Q: The target is bacterial dTDP-4-dehydrorhamnose 3,5-epimerase: MNPGIVDPPTVDSEWSMLQEPTINGVRVKDIRPVVTGDGCLTEVWRKDWDFDGLEIGQVFQRLLDPGAINGWHAHIVTTDRLFCAHGRVRVSLYDGRRSSPTFGAVWQRIIGAERPALILVPPGVWHAVTALGQRPSLLLNLVDQGYDYAAPDHRRLPLDTPHIPLRLR

The starting design is an 82-residue minibinder: SEEVEKLIASLVQFLDIIEKIGEFTYEEINIFLIRWVKQFLKQNGIPEDSSSPASKFLRAIQGWSDEDVKRLLDILREIRAQ

The predicted pose of the binder on its target:
């Protein structure tokens, strides 16, 4: 019988993820739902969390089919806060900011309804979201500024772009 | 001062983003610049109507021409190169 190999821990003794963001300005807030006799309450945002000092200008949702990949996206001036309300996604980030101390870094994190978190993505950081599992995934984005039709700040790169050293498939 | 140094570092990041993400007119860049500086003020707890250097900068850029915007970008490129 093959005894297998040791499966190293991915969380610390308080069950927090062991990997901190390696990209300057990217932040993660783990959220603990409140379970009650009639269900479960998950706070997505509170003004007093002091997360980034910015406001919410728009909230939108994106429903992703199983296996779908949405990206690569970046903003010039908008800060994203990504939250997975149902299902499970992998968030993939690349720091394309030339003057950043973490220029060229990649970072990935799985978030979902079973362990909710907000991921702050600052301007100039490329992001992509991969829907995992067999259910559709519901992604919320709490942006600090609403869409400006006079000066759209959203940009895209192809999933297979040679400019990002991370393959999503 | 610390505020001015922070503002300059923030503006260099803005330049990097503008140059990396796409091609923009100077008018579009000024719209983005105004939004960027407003966010800088919010993140640092600086009122827009204060006498701080960053608030004065925000008010000054409201009326900038394309030539003014181009001059700022050239200055930031020089700072970044050092």
């Amino acid at each position: 019988m093959n005894p297998g190999i040791v499966d190293p821990p991915t969380v610390d003794s308080e069950w927090s993820m062991l990997q901190e963001p390696t990209i300057n300005g990217v932040r993660v807030k783990d959220i603990r739902p409140v379970v009650t006799g009639d269900g479960c309450l998950t706070e997505v945002w509170r003004k007093d969390w002091d997360f980034d000092g910015l406001e919410i200008g728009q909230v939108f949702q994106r429903l992703l089919d199983p296996g779908a990949i949405n990206g690569w996206h970046a903003h010039i001036v908008t800060t994203d806060r990504l939250f997975c309300a149902h299902g499970r996604v992998r968030v993939s980030l690349y720091d394309g900011r030339r003057s950043s101390p973490t220029f060229g870094a990649v970072w990935q994190r799985i978030i979902g309804a079973e362990r909710p978190a907000l991921i702050l993505v600052p301007p100039g950081v490329w992001h992509a979201v991969t829907a995992l599992g067999q259910r559709p995934s519901l992604l919320l984005n709490l942006v600090d500024q609403g869409y400006d039709y006079a000066a759209p700040d959203h940009r895209r790169l192809p999933l297979d772009t040679p400019h990002i050293p991370l393959r999503l498939r | 001062s610390e505020e001015v140094e922070k503002l300059i570092a923030s503006l260099v990041q803005f330049l990097d983003i503008i140059e990396k993400i796409g091609e923009f007119t100077y008018e579009e860049i000024n719209i983005f610049l105004i939004r960027w500086v407003k966010q800088f003020l919010k993140q640092n707890g600086i009122p827009e109507d204060s006498s701080s250097p960053a608030s004065k900068f925000l008010r000054a850029i409201q009326g900038w021409s394309d030539e003014d915007v181009k001059r700022l970008l050239d200055i930031l490129r020089e700072i970044r190169a050092q």

How does it sit?

A: Mainly through helices 1 and 2. Binder I17, I21, F24, F32 and W36 cover a patch around target I76, V77 and P123. Binder D16 and E19 meet the target's R98–S99 loop, while binder R35 and Q39 reach target D148 and D144, respectively. All structures and binding changes here are computational predictions, not observations.

Q: Might the first step, F24Y with F32W, be expected to bind more poorly?

A: No, predicted binding is similar, so the start remains the incumbent, the best design so far. Loop residue Y24 adds a hydrogen bond to target R155. W32, on helix 2, bonds to the backbone of target A151 but leaves P152 and D153. Gains and losses may cancel.

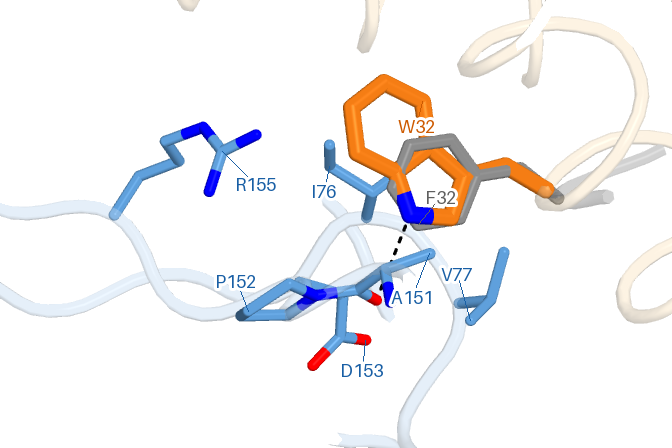
F32W near target I76, V77 and A151, with the old side chain gray, the new one orange and target residues blue. The close-ups each come from a single predicted structure, whose polar contacts are dashed; some don't hold up in repeat predictions, and the text doesn't count them.

Q: I only have budget for mutations that improve binding. Does I17R qualify?

A: It doesn't; predicted binding goes down. The isoleucine on helix 1 rests against target I76, P123 and G124. The variant cannot be placed reliably, but a charge probably suits that nonpolar patch poorly.

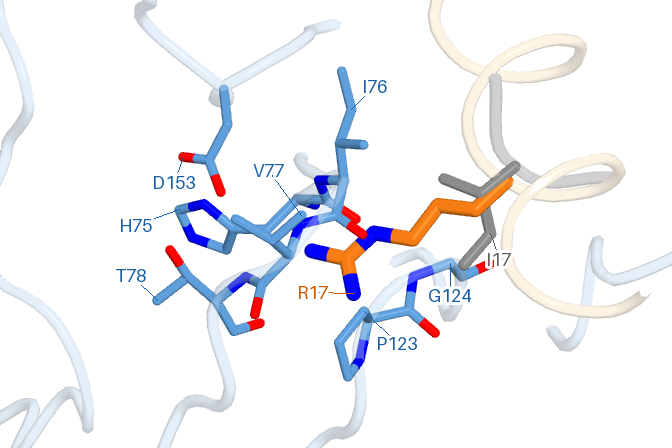
I17R laid onto the earlier design's pose, near target I76, P123 and G124.

Q: Does R35Q retain less affinity than the incumbent?

A: No, it is predicted to retain about the same, and the incumbent stays. This helix 2 position loses its salt bridge to target D148 and hydrogen bond to Q145. Glutamine keeps target V77 and adds Y147, which may compensate.

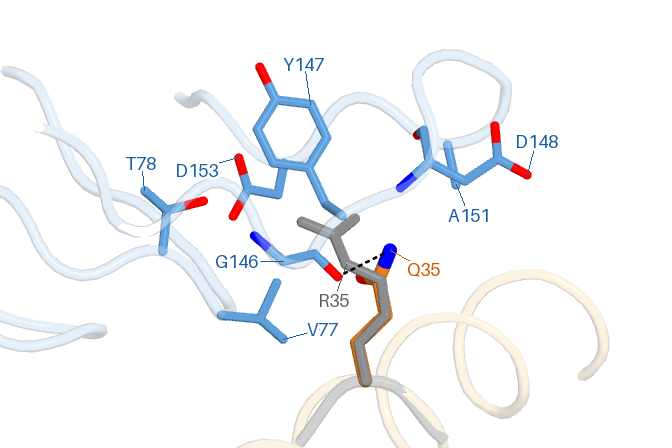
R35Q beside target V77, Y147 and D148.

Q: Claim: D16S with F32L binds about as well as the incumbent. True or false?

A: False; it is predicted to bind worse. It replaces both the aspartate that hydrogen-bonds to target S99 and the ring spanning target I76, V77 and A151–D153. Its placement is uncertain, and either mutation could be responsible.

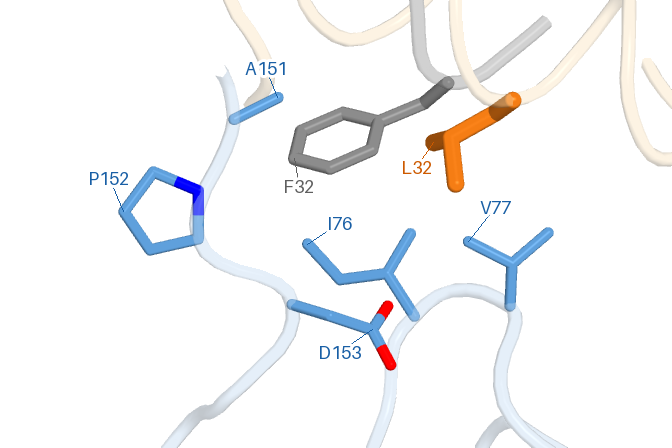
F32L near target I76, V77 and A151–D153.

Q: Would you expect F14Q with R80N to loosen the binder's hold?

A: Yes, the modelled hold loosens. F14, on helix 1, only grazes target I76 and V77, and R80, on helix 4, sits near the likewise positive target R98. Those contacts don't explain the loss, and the variant has no dependable pose.

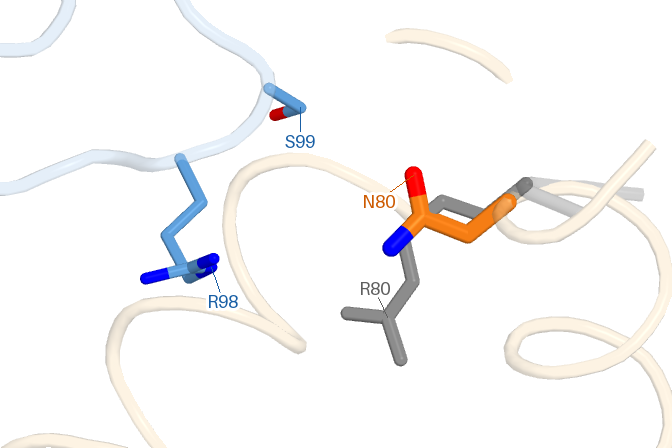
R80N near target R98 and S99.

Q: Might Q39K be expected to bind more poorly?

A: No, far better binding is expected, and it becomes the incumbent. Glutamine on helix 2 touches target L54 and hydrogen-bonds to D144. Lysine keeps L54, forms a salt bridge with D144, and hydrogen-bonds to target T79 and the V77 backbone. Its positive tip seems well matched to this cluster of oxygens.

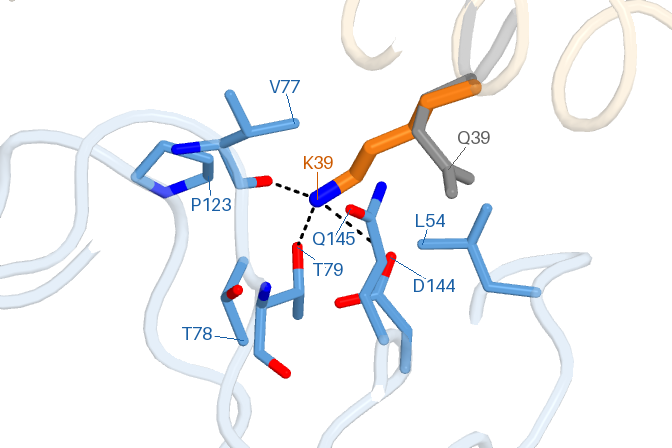
Q39K among target L54, V77, T79 and D144.

Q: Does D16L earn a place in my budget?

A: It doesn't; computed binding falls. Leucine on helix 1 still touches target S99 but cannot make aspartate's hydrogen bonds to it. A new contact between binder I18 and target I76 apparently doesn't make up the difference.

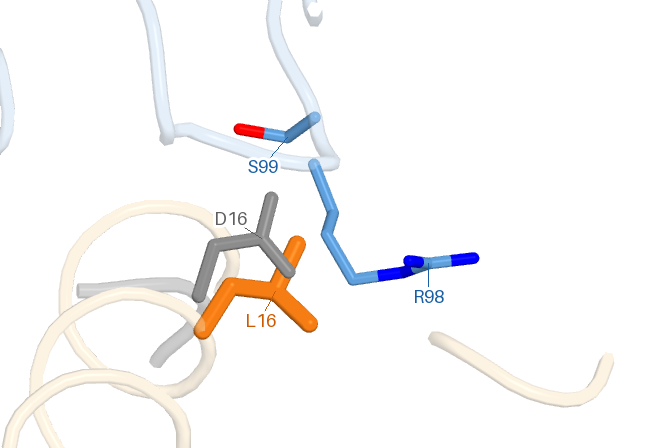
D16L beside target R98 and S99.

Q: Does F32Y retain less affinity than the incumbent?

A: No, predicted affinity is about the same, so F32 stays. Tyrosine keeps target I76, V77 and A151, trading packing against P152 and D153 for a hydrogen bond to the P152 backbone. The ring seems to matter more than the hydroxyl.

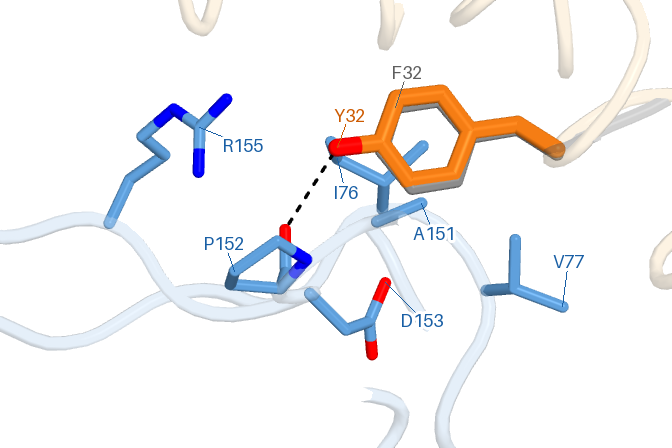
F32Y near target I76, V77, A151 and P152.

Q: Claim: I21Q with R80Y and the incumbent bind about equally. True or false?

A: False; the variant is predicted to bind better, and both mutations carry forward. Position 21, on helix 1, gives up target I76 and R155 without finding a stable partner. Y80 lies against target S99 and removes a positive charge near R98. Binder D16 gains contacts with target R97 and R98, and the binder's I17 backbone bonds to target R155, though binder F32 leaves target P152. Relieved repulsion is plausible, but this step isolates neither mutation.

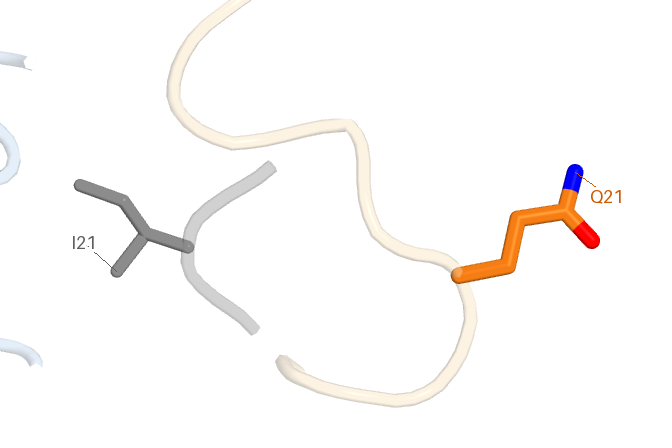
I21Q with the old binder laid onto the new pose and no target residue close enough to draw.

Q: Would you expect E19D with K39F to loosen the hold?

A: Yes, it is predicted to loosen greatly. Phenylalanine keeps target L54 but loses lysine's bonds to V77, T79 and D144. Binder Q43 and Y80 also lose contacts, while binder E28 gains target A151. Position 19, on helix 1, has no lasting contact either way, so K39F is the likelier cause.

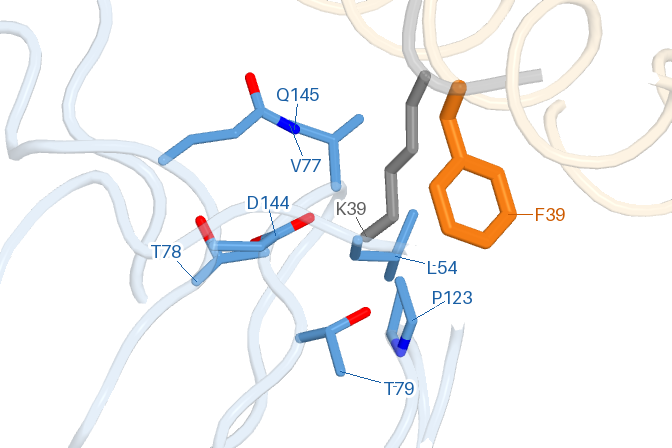
K39F among target L54, V77, T79 and D144.

Q: Might Q43V bind more poorly?

A: No, similar binding is expected, and the incumbent stands. Both side chains lean on target L54 from helix 2, suggesting the amide adds little.

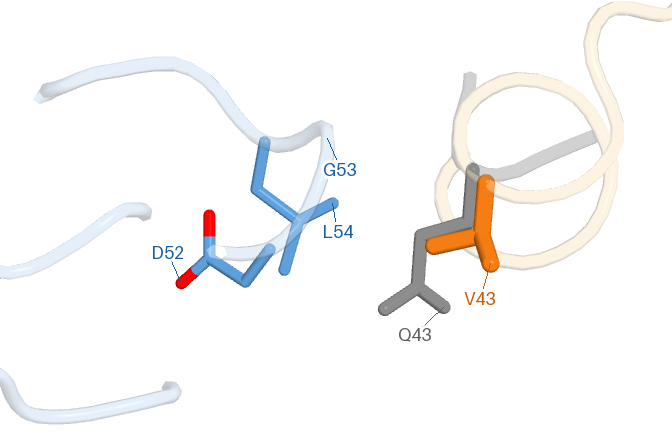
Q43V beside target D52, G53 and L54.

Q: Does F32G with Y80S qualify as an improvement?

A: It doesn't; predicted binding drops sharply. Glycine only brushes target V77, where the ring also covers I76, A151 and D153, and S80 loses target S99. Binder I17 and E23 lose bonds to target R155, and binder D16 swaps a hydrogen bond to target S99 for a salt bridge to R98. Lost aromatic packing probably matters, though each mutation's share is unknown.

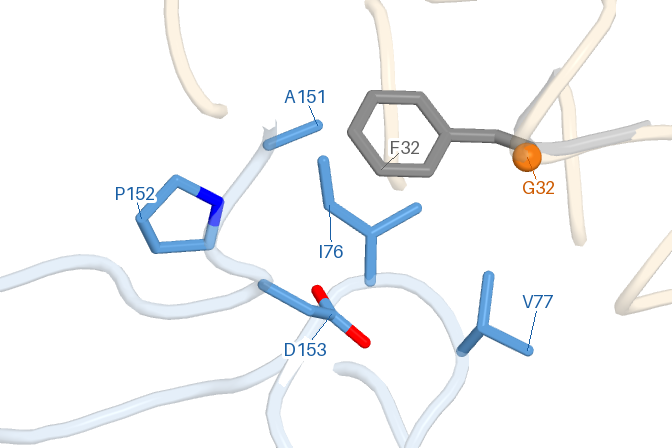
F32G near target I76, V77, A151 and D153.

Q: Does I17F retain less affinity than the incumbent?

A: Yes, it is predicted to retain less. Phenylalanine keeps target I76, G124 and the backbone bond to R155 but loses P123, and binder D16 leaves target R97. The ring may fit this spot less well than a compact, branched side chain.

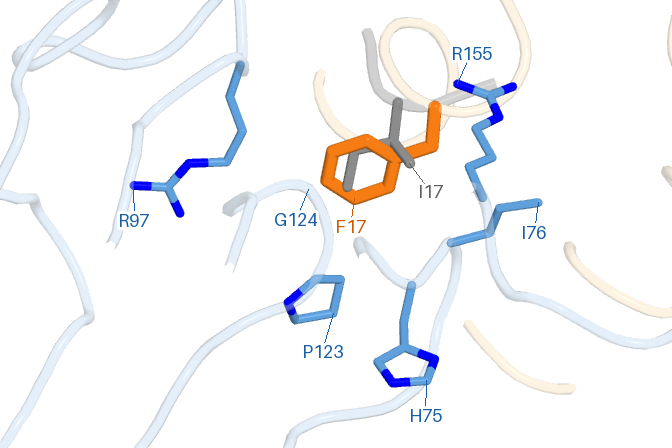
I17F among target I76, P123 and G124.

Q: Claim: K42R with Q43M binds about as well as the incumbent. True or false?

A: True, as modelled, so neither is kept. On helix 2, arginine turns a glancing contact with target E55 into a salt bridge, and methionine keeps target L54. Water may compete with that bridge, limiting its value.

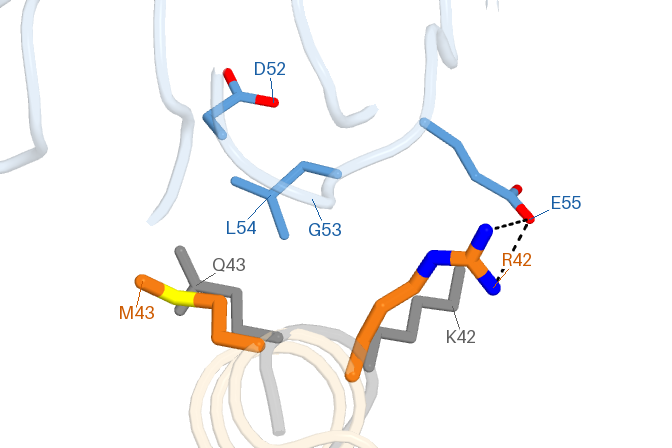
K42R and Q43M beside target L54 and E55.

Q: Would you expect E23D with K39Y to loosen the hold?

A: Yes, a far looser hold is predicted. The step shortens the loop residue that pairs with target R155 and removes the lysine bonded to target V77, T79 and D144. No reliable pose emerges. The result echoes the step containing K39F, though E23D may contribute.

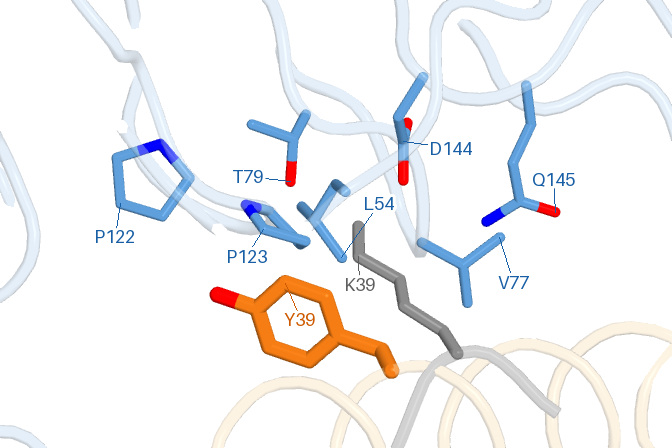
K39Y near target V77, T79 and D144.

Q: Might Q13M with K20D be expected to bind more poorly?

A: No, better binding is expected, and this becomes the incumbent. On helix 1, Q13 only skims target S99, whereas methionine lies against R97 and S100. Binder K20 has no stable partner, whereas aspartate touches target G96 and hydrogen-bonds to W126 and H163. Nearby contacts shift: binder F14 settles on target I76, D16 trades a backbone bond with target R98 for a salt bridge, and I17 takes over target R97 from D16 while losing target R155. Either mutation, or both, may supply the gain.

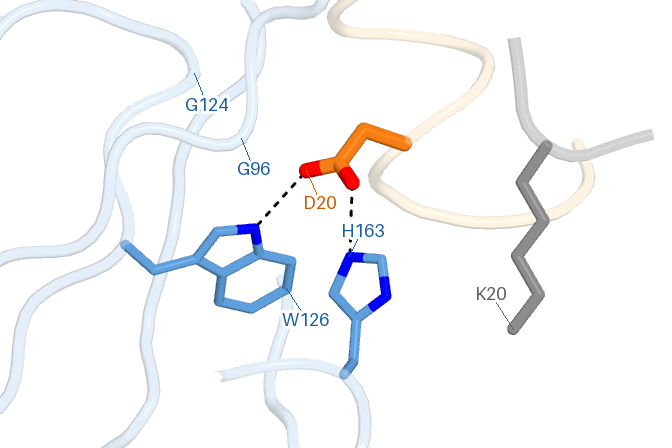
K20D with the old binder laid onto the new pose, near target G96, W126 and H163.

Q: Which design is best overall?

A: The one carrying Q13M, K20D, I21Q, Q39K and R80Y, which has a confidently modelled interface and is predicted to bind far better than the start: SEEVEKLIASLVMFLDIIEDQGEFTYEEINIFLIRWVKKFLKQNGIPEDSSSPASKFLRAIQGWSDEDVKRLLDILREIYAQ

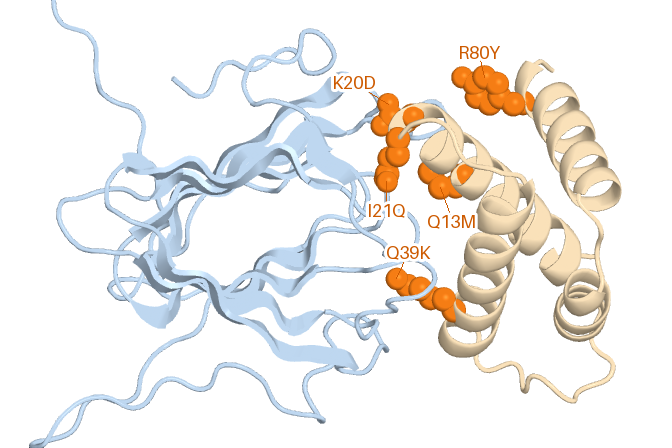
The whole final complex, target pale blue and binder pale orange, with side chains that differ from the start as orange spheres.

Q: What does this target want from a binder?

A: The predictions most clearly favor lysine at binder position 39, facing target D144, T79 and the V77 backbone. Over the patch around target I76, they favor isoleucine at binder position 17 and an aromatic ring at 32. Binder position 16 does better with aspartate, bonded to target S99, than with leucine.

They also favor binder M13 with D20, and Q21 with Y80, though only as pairs. In the final model, binder Q21 reaches target A74, H75 and R155, and binder Y80 rests on target R98 and S99. Binder positions 24, 35, 42 and 43 tolerate the mutations tried, so an extra hydrogen bond or salt bridge need not help.

The predictions argue against arginine or phenylalanine at 17 and, from paired mutations, against removing the ring at 32 or putting one at 39.